Substitutions in a nanobody against a probable 2-phosphosulfolactate phosphatase

The target was a probable bacterial 2-phosphosulfolactate phosphatase.

Target sequence: MQIDVILTPSELNDINLSGRSATVIDVLRATTTMVTALDAGCRDIIPCPSVEEATRLAETLGRENVILCGERDGNKINGFDLGNSPLEFTEPVVKNKTLLMSTTNGTSVISRAKPATVLSIAGFLNAGAVAGFLTSGGSDILLICSGKLGRFSLEDMLCAGLLAGLVWEANPAAILTDGARMAVSLYKKEGKSLLKAFKQSQHGEYLVSLGYLEDLKYASQLDISRTVPVFKDGRIMKS

Starting nanobody, numbered sequentially rather than by an antibody scheme: DVQLQASGGGSVQAGGSLRLSCVASQNIDDFLAVGWYRQVPGSQRERVALIMDELIQYAGSVEGRFTISRDNAKNSIYLQMNNLKPEDSAVYYCRAQYYKVYWGQGTQVTVSS

Structure prediction before any mutation:
């Protein structure tokens, strides 16, 4: 079993995803929000790479049957029902609805990772459950940090480090690539205070400047969810 | 090399409590993961509890009854075992890992009906 971590989605261009179990990580906020929405009872989530595609799909599926959600530059897309703060995705709001989600980074990364044999969704909220899922699968593992605008994101690498560390603890014979070793080392050094690390990260600072400090606090919680979202046939659902 | 010394095992009646201790020959913070495993003769060792920095995990069979903790100043890892059941009877091993895996010698826990 190999455990690999890539820092940005641009590395996907050079990686054969066939036969691998891939996990998309976008801690602030896309994957955290997806886990939260599924825990709150939404039916499924359709990641949309653009606002135009999400809007067109809402018309096709019936506007009353869906929730348009997501963000651009951190804020709710004008005309959408919800933004990308996980705290907006409560049971009364999302129960039994299909979410059409478009975000600056995370939803497009999921689309690019489609060739993977299995594609799961992780944040810190469900890290233990995802690590168990990956360990049980027995396939080579690729942890995909979504980053921000093609650049490295500290919080995603910290989550990848935790996931890689948990899989490696369960299977000490696993082979860690240089990316995976770096992620584990980063988590070991900086993971003792996740909220502090998020607040010091470039994207975390930006979200705080927009008034989303509570999203950072929420996203820093560990293992409050056992949900492992899986992307299949265009939809993210509980596994 | 790294040495782990486990202690605190013994015999107890069902419903009782025990506290296991494991003293490491070096700083617990040097490891990526520390934890407790147990083994019944003829079976593989199974994980009981794990600490990885802020993350703590338990086996489903012990969740709510067992508590893992550490004291970095004493280079020690603990397992508080409450409401013990006969199926908890096993040899308990502490484990520490980074690039190498280290095991304690084990301590026997026996829970009678």

Every structure and every effect on binding described here came from a computational prediction, and none was measured.

The first mutant, L32M/L55I, was predicted to destabilize the complex greatly. In the starting nanobody, L32 of CDR1 lay against target W168 and V184, while L55 of CDR2 sat among target L162, L166, L222 and D223. Both substitutions kept a hydrophobic side chain but changed its shape, since methionine is longer and more flexible, and isoleucine branches closer to the backbone. The mutant could not be placed reliably on the target, and neither substitution could be blamed separately. The starting sequence remained the working design.

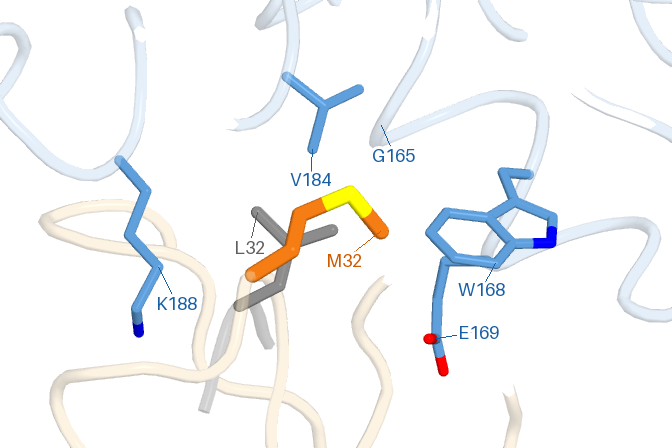
L32M near target G165, W168, E169, V184 and K188, with the old side chain in gray, the new one in orange and target residues in blue. Only one of the repeated predictions is pictured each time, with dashes for its possible hydrogen bonds; the discussion ignores those that don't recur across predictions.

A33F, in CDR1, also brought a large predicted destabilization and was set aside. The alanine had only grazed target E169. Phenylalanine added a bulky ring, but with no trustworthy arrangement of the two chains, there were no new contacts to explain the result.

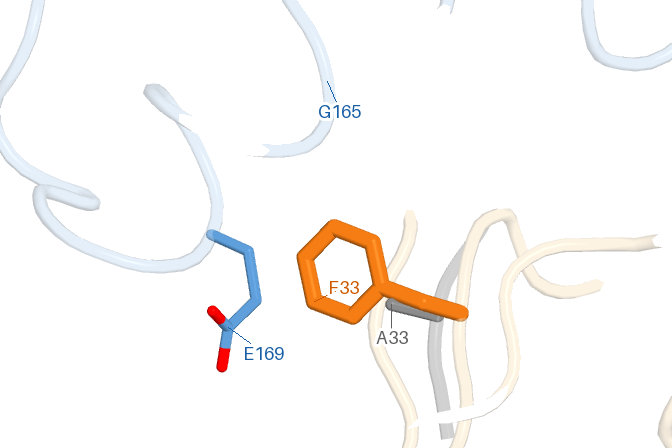
A33F beside target G165 and E169.

The pair L50V/R95Q was predicted to destabilize the complex severely. Both original residues met target E169: L50 of CDR2 rested against it, and R95 of CDR3 formed a salt bridge with its side chain and a hydrogen bond to its backbone. Valine shortened the first side chain, and glutamine removed the charge of the second. No dependable binding mode emerged. A poorer match to E169 was a plausible cause, although the share of each substitution was unknown.

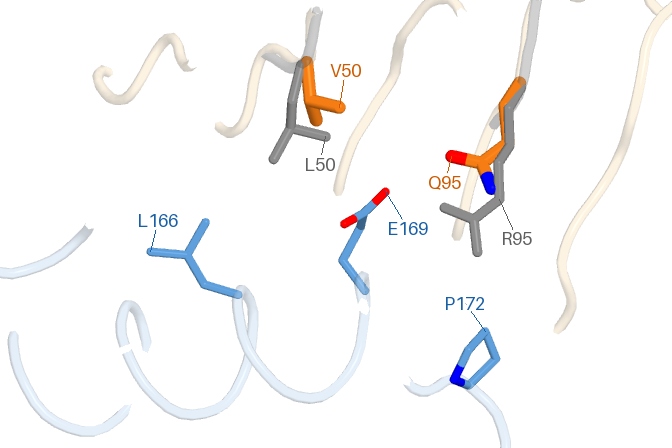
L50V/R95Q superimposed on the working design's pose, with target L166, E169 and P172.

With D29A, the predicted complex was again far less stable. This CDR1 aspartate had formed a salt bridge with target K192, and its backbone had hydrogen-bonded to target K188. Alanine cannot pair with a lysine, so the missing charge may have mattered, but the mutant's position on the target was too uncertain to confirm this. The aspartate stayed.

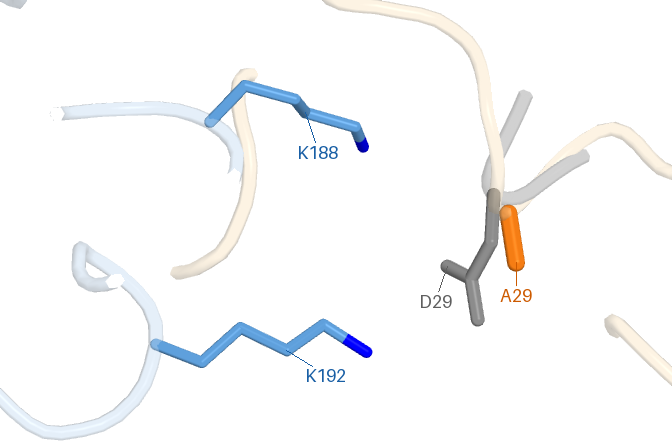
D29A with target K188 and K192.

M52L/E54D, both in CDR2, was predicted to be strongly destabilizing. M52 had stretched across target L162, G165 and L166, and E54 had leaned on target K192. The mutant had no credible docked structure. Branched leucine might have followed the helix surface less well than methionine, or aspartate might have been too short, but the two effects could not be separated. Keeping the chemical class of each residue was not enough, and the working design was unchanged.

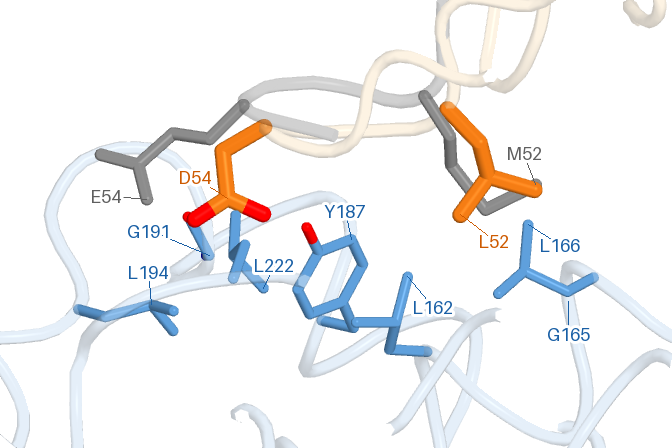
M52L/E54D overlaid on the working design's pose, with target L162, G165, L166, Y187, G191, L194 and L222.

D53M, also in CDR2, was predicted to stabilize the complex and became the working design. The aspartate had touched target Y187 and K192 and formed a salt bridge with K188. Methionine gave up that bridge and made nonpolar contact with Y187, K188, G191 and K192. Elsewhere, the backbone of binder F31 lost its hydrogen bond to target K188, and binder L55 lost contact with target L162. One interpretation was that the aspartate cost more in lost hydration than its salt bridge repaid, as can happen when a charge is partly buried.

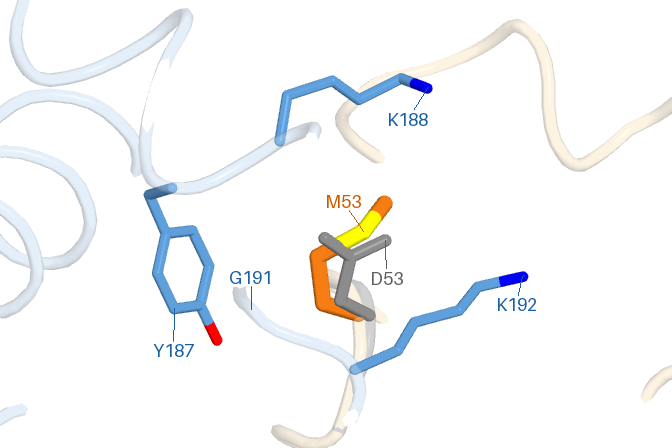
D53M among target Y187, K188, G191 and K192.

On that background, A33F/L55Y gave a further predicted stabilization, and both substitutions were carried forward. F33 now lay against target E169, which alanine had hardly reached. Y55 kept the leucine's contacts with target L166, L222 and D223, regained L162 and added a hydrogen bond to D223. Binder E54 also picked up target L194. A ring tipped with a hydroxyl seemed suited to a leucine patch bordered by an aspartate, but neither substitution could take the credit alone. Since A33F had been strongly unfavorable in the starting nanobody, its effect apparently depended on the residues at 53, 55 or both.

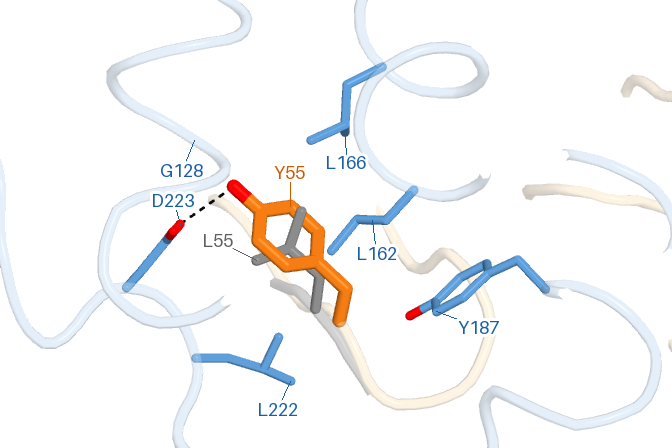
L55Y with target G128, L162, L166, Y187, L222 and D223.

A large predicted loss of stability followed from D30V in CDR1, and the mutant was dropped. The aspartate had made only marginal contact with target K188, yet the valine mutant could not be docked with any certainty. So slight a contact did not explain the result. An effect on loop shape, or on long-range attraction to the target's lysines, was possible.

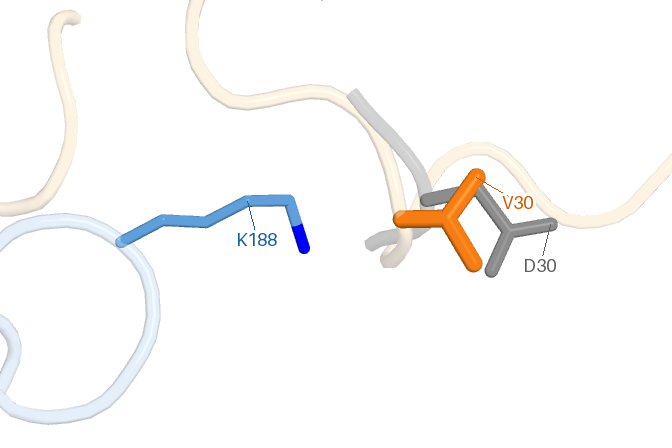
D30V placed on the working design's pose, next to target K188.

F33K was predicted to destabilize the complex sharply, so phenylalanine was retained. Lysine still touched target E169 and added a hydrogen bond to the backbone of target G165, while binder M52 gained contact with target L162. However, binder R95 lost its hydrogen bond to the E169 backbone. A lysine beside a glutamate can look attractive, but E169 already had binder R47 and R95 as partners, and another positive charge may have disturbed that arrangement.

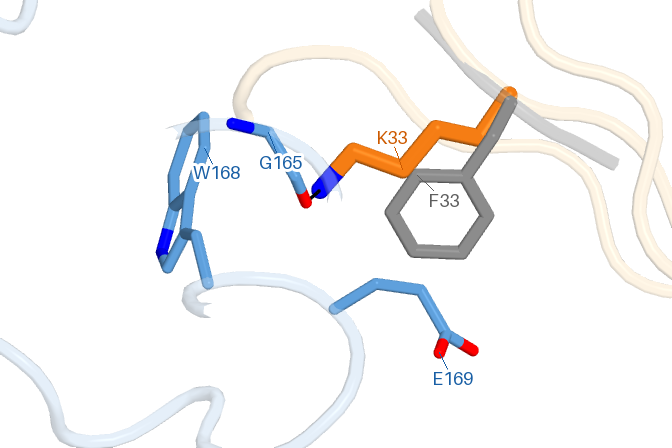
F33K with target G165, W168 and E169.

R95G, in CDR3, destabilized the predicted complex and was not kept. Glycine made no lasting contact with the target, so both the salt bridge to E169 and the hydrogen bond to its backbone disappeared. The changes spread further: binder Y98 lost its hydrogen bond to target S185 and its contact with K188, and the backbone hydrogen bond to K188 passed from binder D29 to D30. This single substitution suggested that the arginine mattered in its own right, perhaps also by holding CDR3 in position.

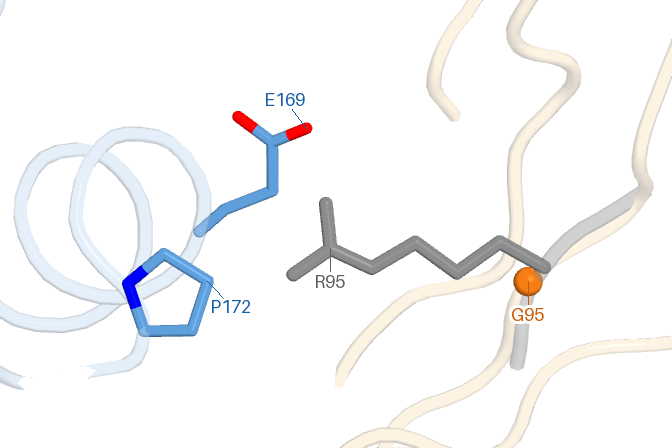
R95G near target E169 and P172.

For E54R, the prediction was likewise a less stable complex. The CDR2 glutamate had contacted target K192, L194 and L222. Arginine kept only K192, adding a hydrogen bond to its backbone, and the neighboring binder residue M53 lost contact with target G191. The new bond probably did not make up for the smaller contact surface and a positive charge beside a lysine. E54 remained in the working design.

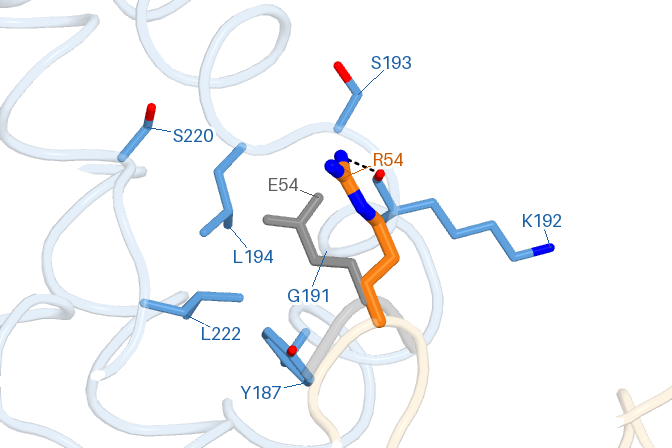
E54R with target Y187, G191, K192, S193, L194, S220 and L222.

M53G was predicted to stabilize the complex and was taken into the working design. Methionine had covered target Y187, K188, G191 and K192, whereas glycine only brushed Y187, G191 and K192. The gains appeared on either side of it: binder M52 reached target L162, and the backbone of binder E54 formed a hydrogen bond with that of target G191. Binder Y98 lost its hydrogen bond to target S185. Being small and flexible, glycine may have let CDR2 settle more closely against the target. This also suggested that D53M had helped more by removing aspartate than by supplying methionine.

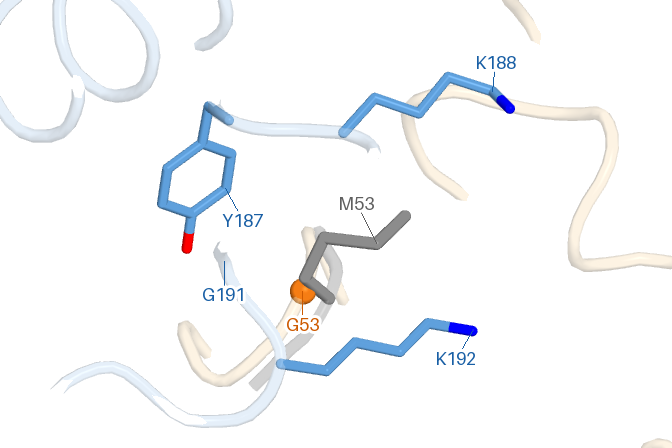
M53G beside target Y187, K188, G191 and K192.

The CDR1 substitution F31W was predicted to be highly destabilizing and was discarded. Neither ring made more than glancing contact with target K188, so direct contacts offered little explanation. The backbone hydrogen bond to K188 shifted from binder D29 to D30, and binder Y98 came away from target W168. The larger ring may have rearranged CDR1 and disturbed CDR3 in turn.

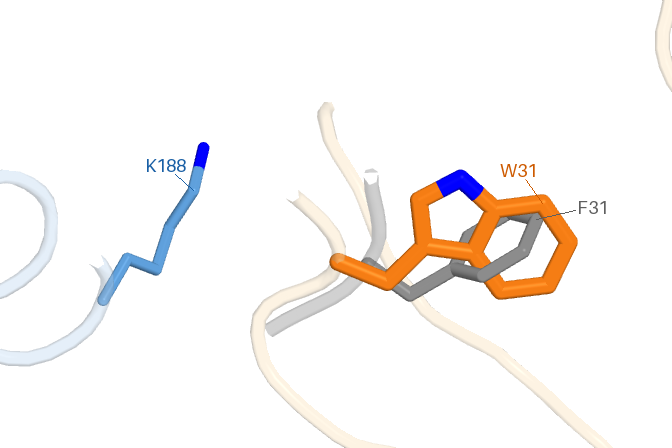
F31W next to target K188.

Restoring the original leucine with Y55L left the predicted stability essentially unchanged, and the working design kept tyrosine. Leucine touched the same target residues, L162, L166, L222 and D223. The tyrosine's hydrogen bond to D223 was lost, but binder Q57 formed one with that residue and may have compensated. With F33 and G53 present, tyrosine was therefore dispensable, and covering the hydrophobic patch seemed to be the main role of this position.

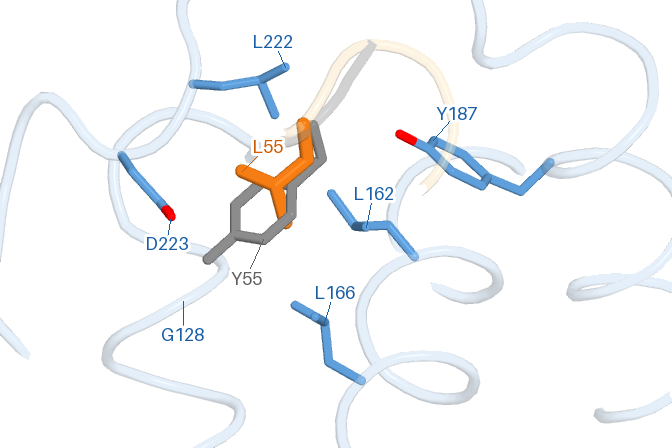
Y55L among target G128, L162, L166, Y187, L222 and D223.

L32V was predicted to destabilize the complex greatly and was not adopted. The CDR1 leucine had spanned target W168, V184 and K188, whereas valine reached only V184. Binder Y98 also lost W168 and K188, and binder M52 lost target L166, although binder V101 gained target P172. Valine, shorter by one carbon, apparently failed to fill this hydrophobic site, and the surrounding contacts loosened.

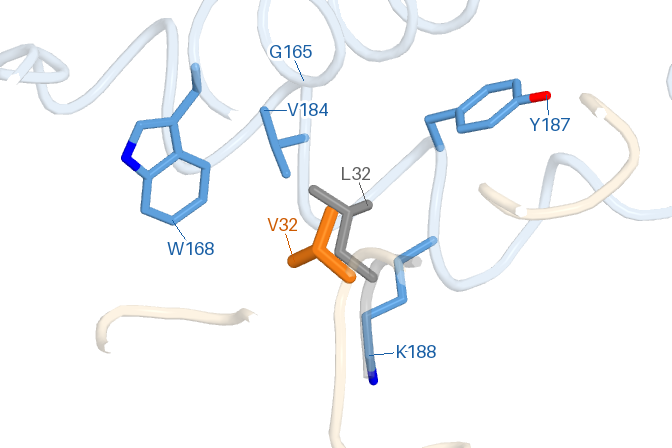
L32V with target G165, W168, V184, Y187 and K188.

The best design overall carried A33F/D53G/L55Y. Its interface was modelled with confidence, and its complex was predicted to be far more stable than that of the starting nanobody.

Final sequence: DVQLQASGGGSVQAGGSLRLSCVASQNIDDFLFVGWYRQVPGSQRERVALIMGEYIQYAGSVEGRFTISRDNAKNSIYLQMNNLKPEDSAVYYCRAQYYKVYWGQGTQVTVSS

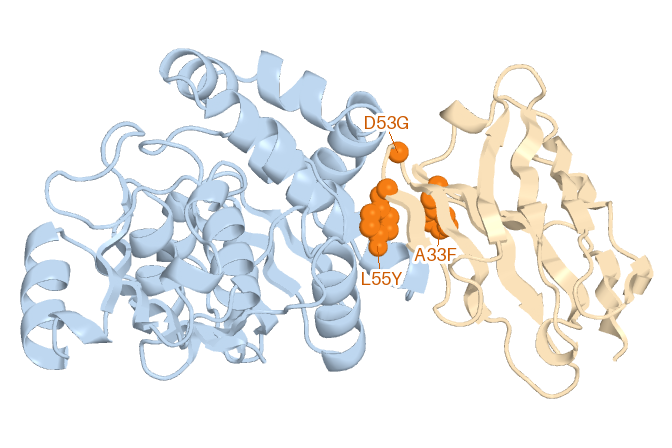
The whole final complex, with the target in pale blue, the binder in pale orange and the side chains that differ from the start as orange spheres.

Taken together, the predictions favored a binder that surrounded target E169 and covered the hydrophobic helix surfaces nearby. Binder R47 and R95 supplied salt bridges to E169, Y37 supplied a hydrogen bond, and F33 and L50 lay against it. Target W168 and V184 were best served by leucine at binder position 32, with Y98 and Y99 also meeting W168. The patch of target L162, L166 and L222 was covered by binder M52 together with either tyrosine or leucine at 55. Near target K188 and K192, the predictions preferred acidic residues at binder positions 29, 30 and 54, but an uncharged residue at 53, where glycine did best of those tried.

The predictions argued against removing binder R95, placing a positive charge at 33 or 54, or shortening L32. They also disfavored valine at 30 and tryptophan at 31, even though those positions scarcely met the target, as well as the conservative pairs L32M/L55I and M52L/E54D. Phenylalanine at 33 was accepted only alongside changes in CDR2, so the predictions gave no support for introducing it alone.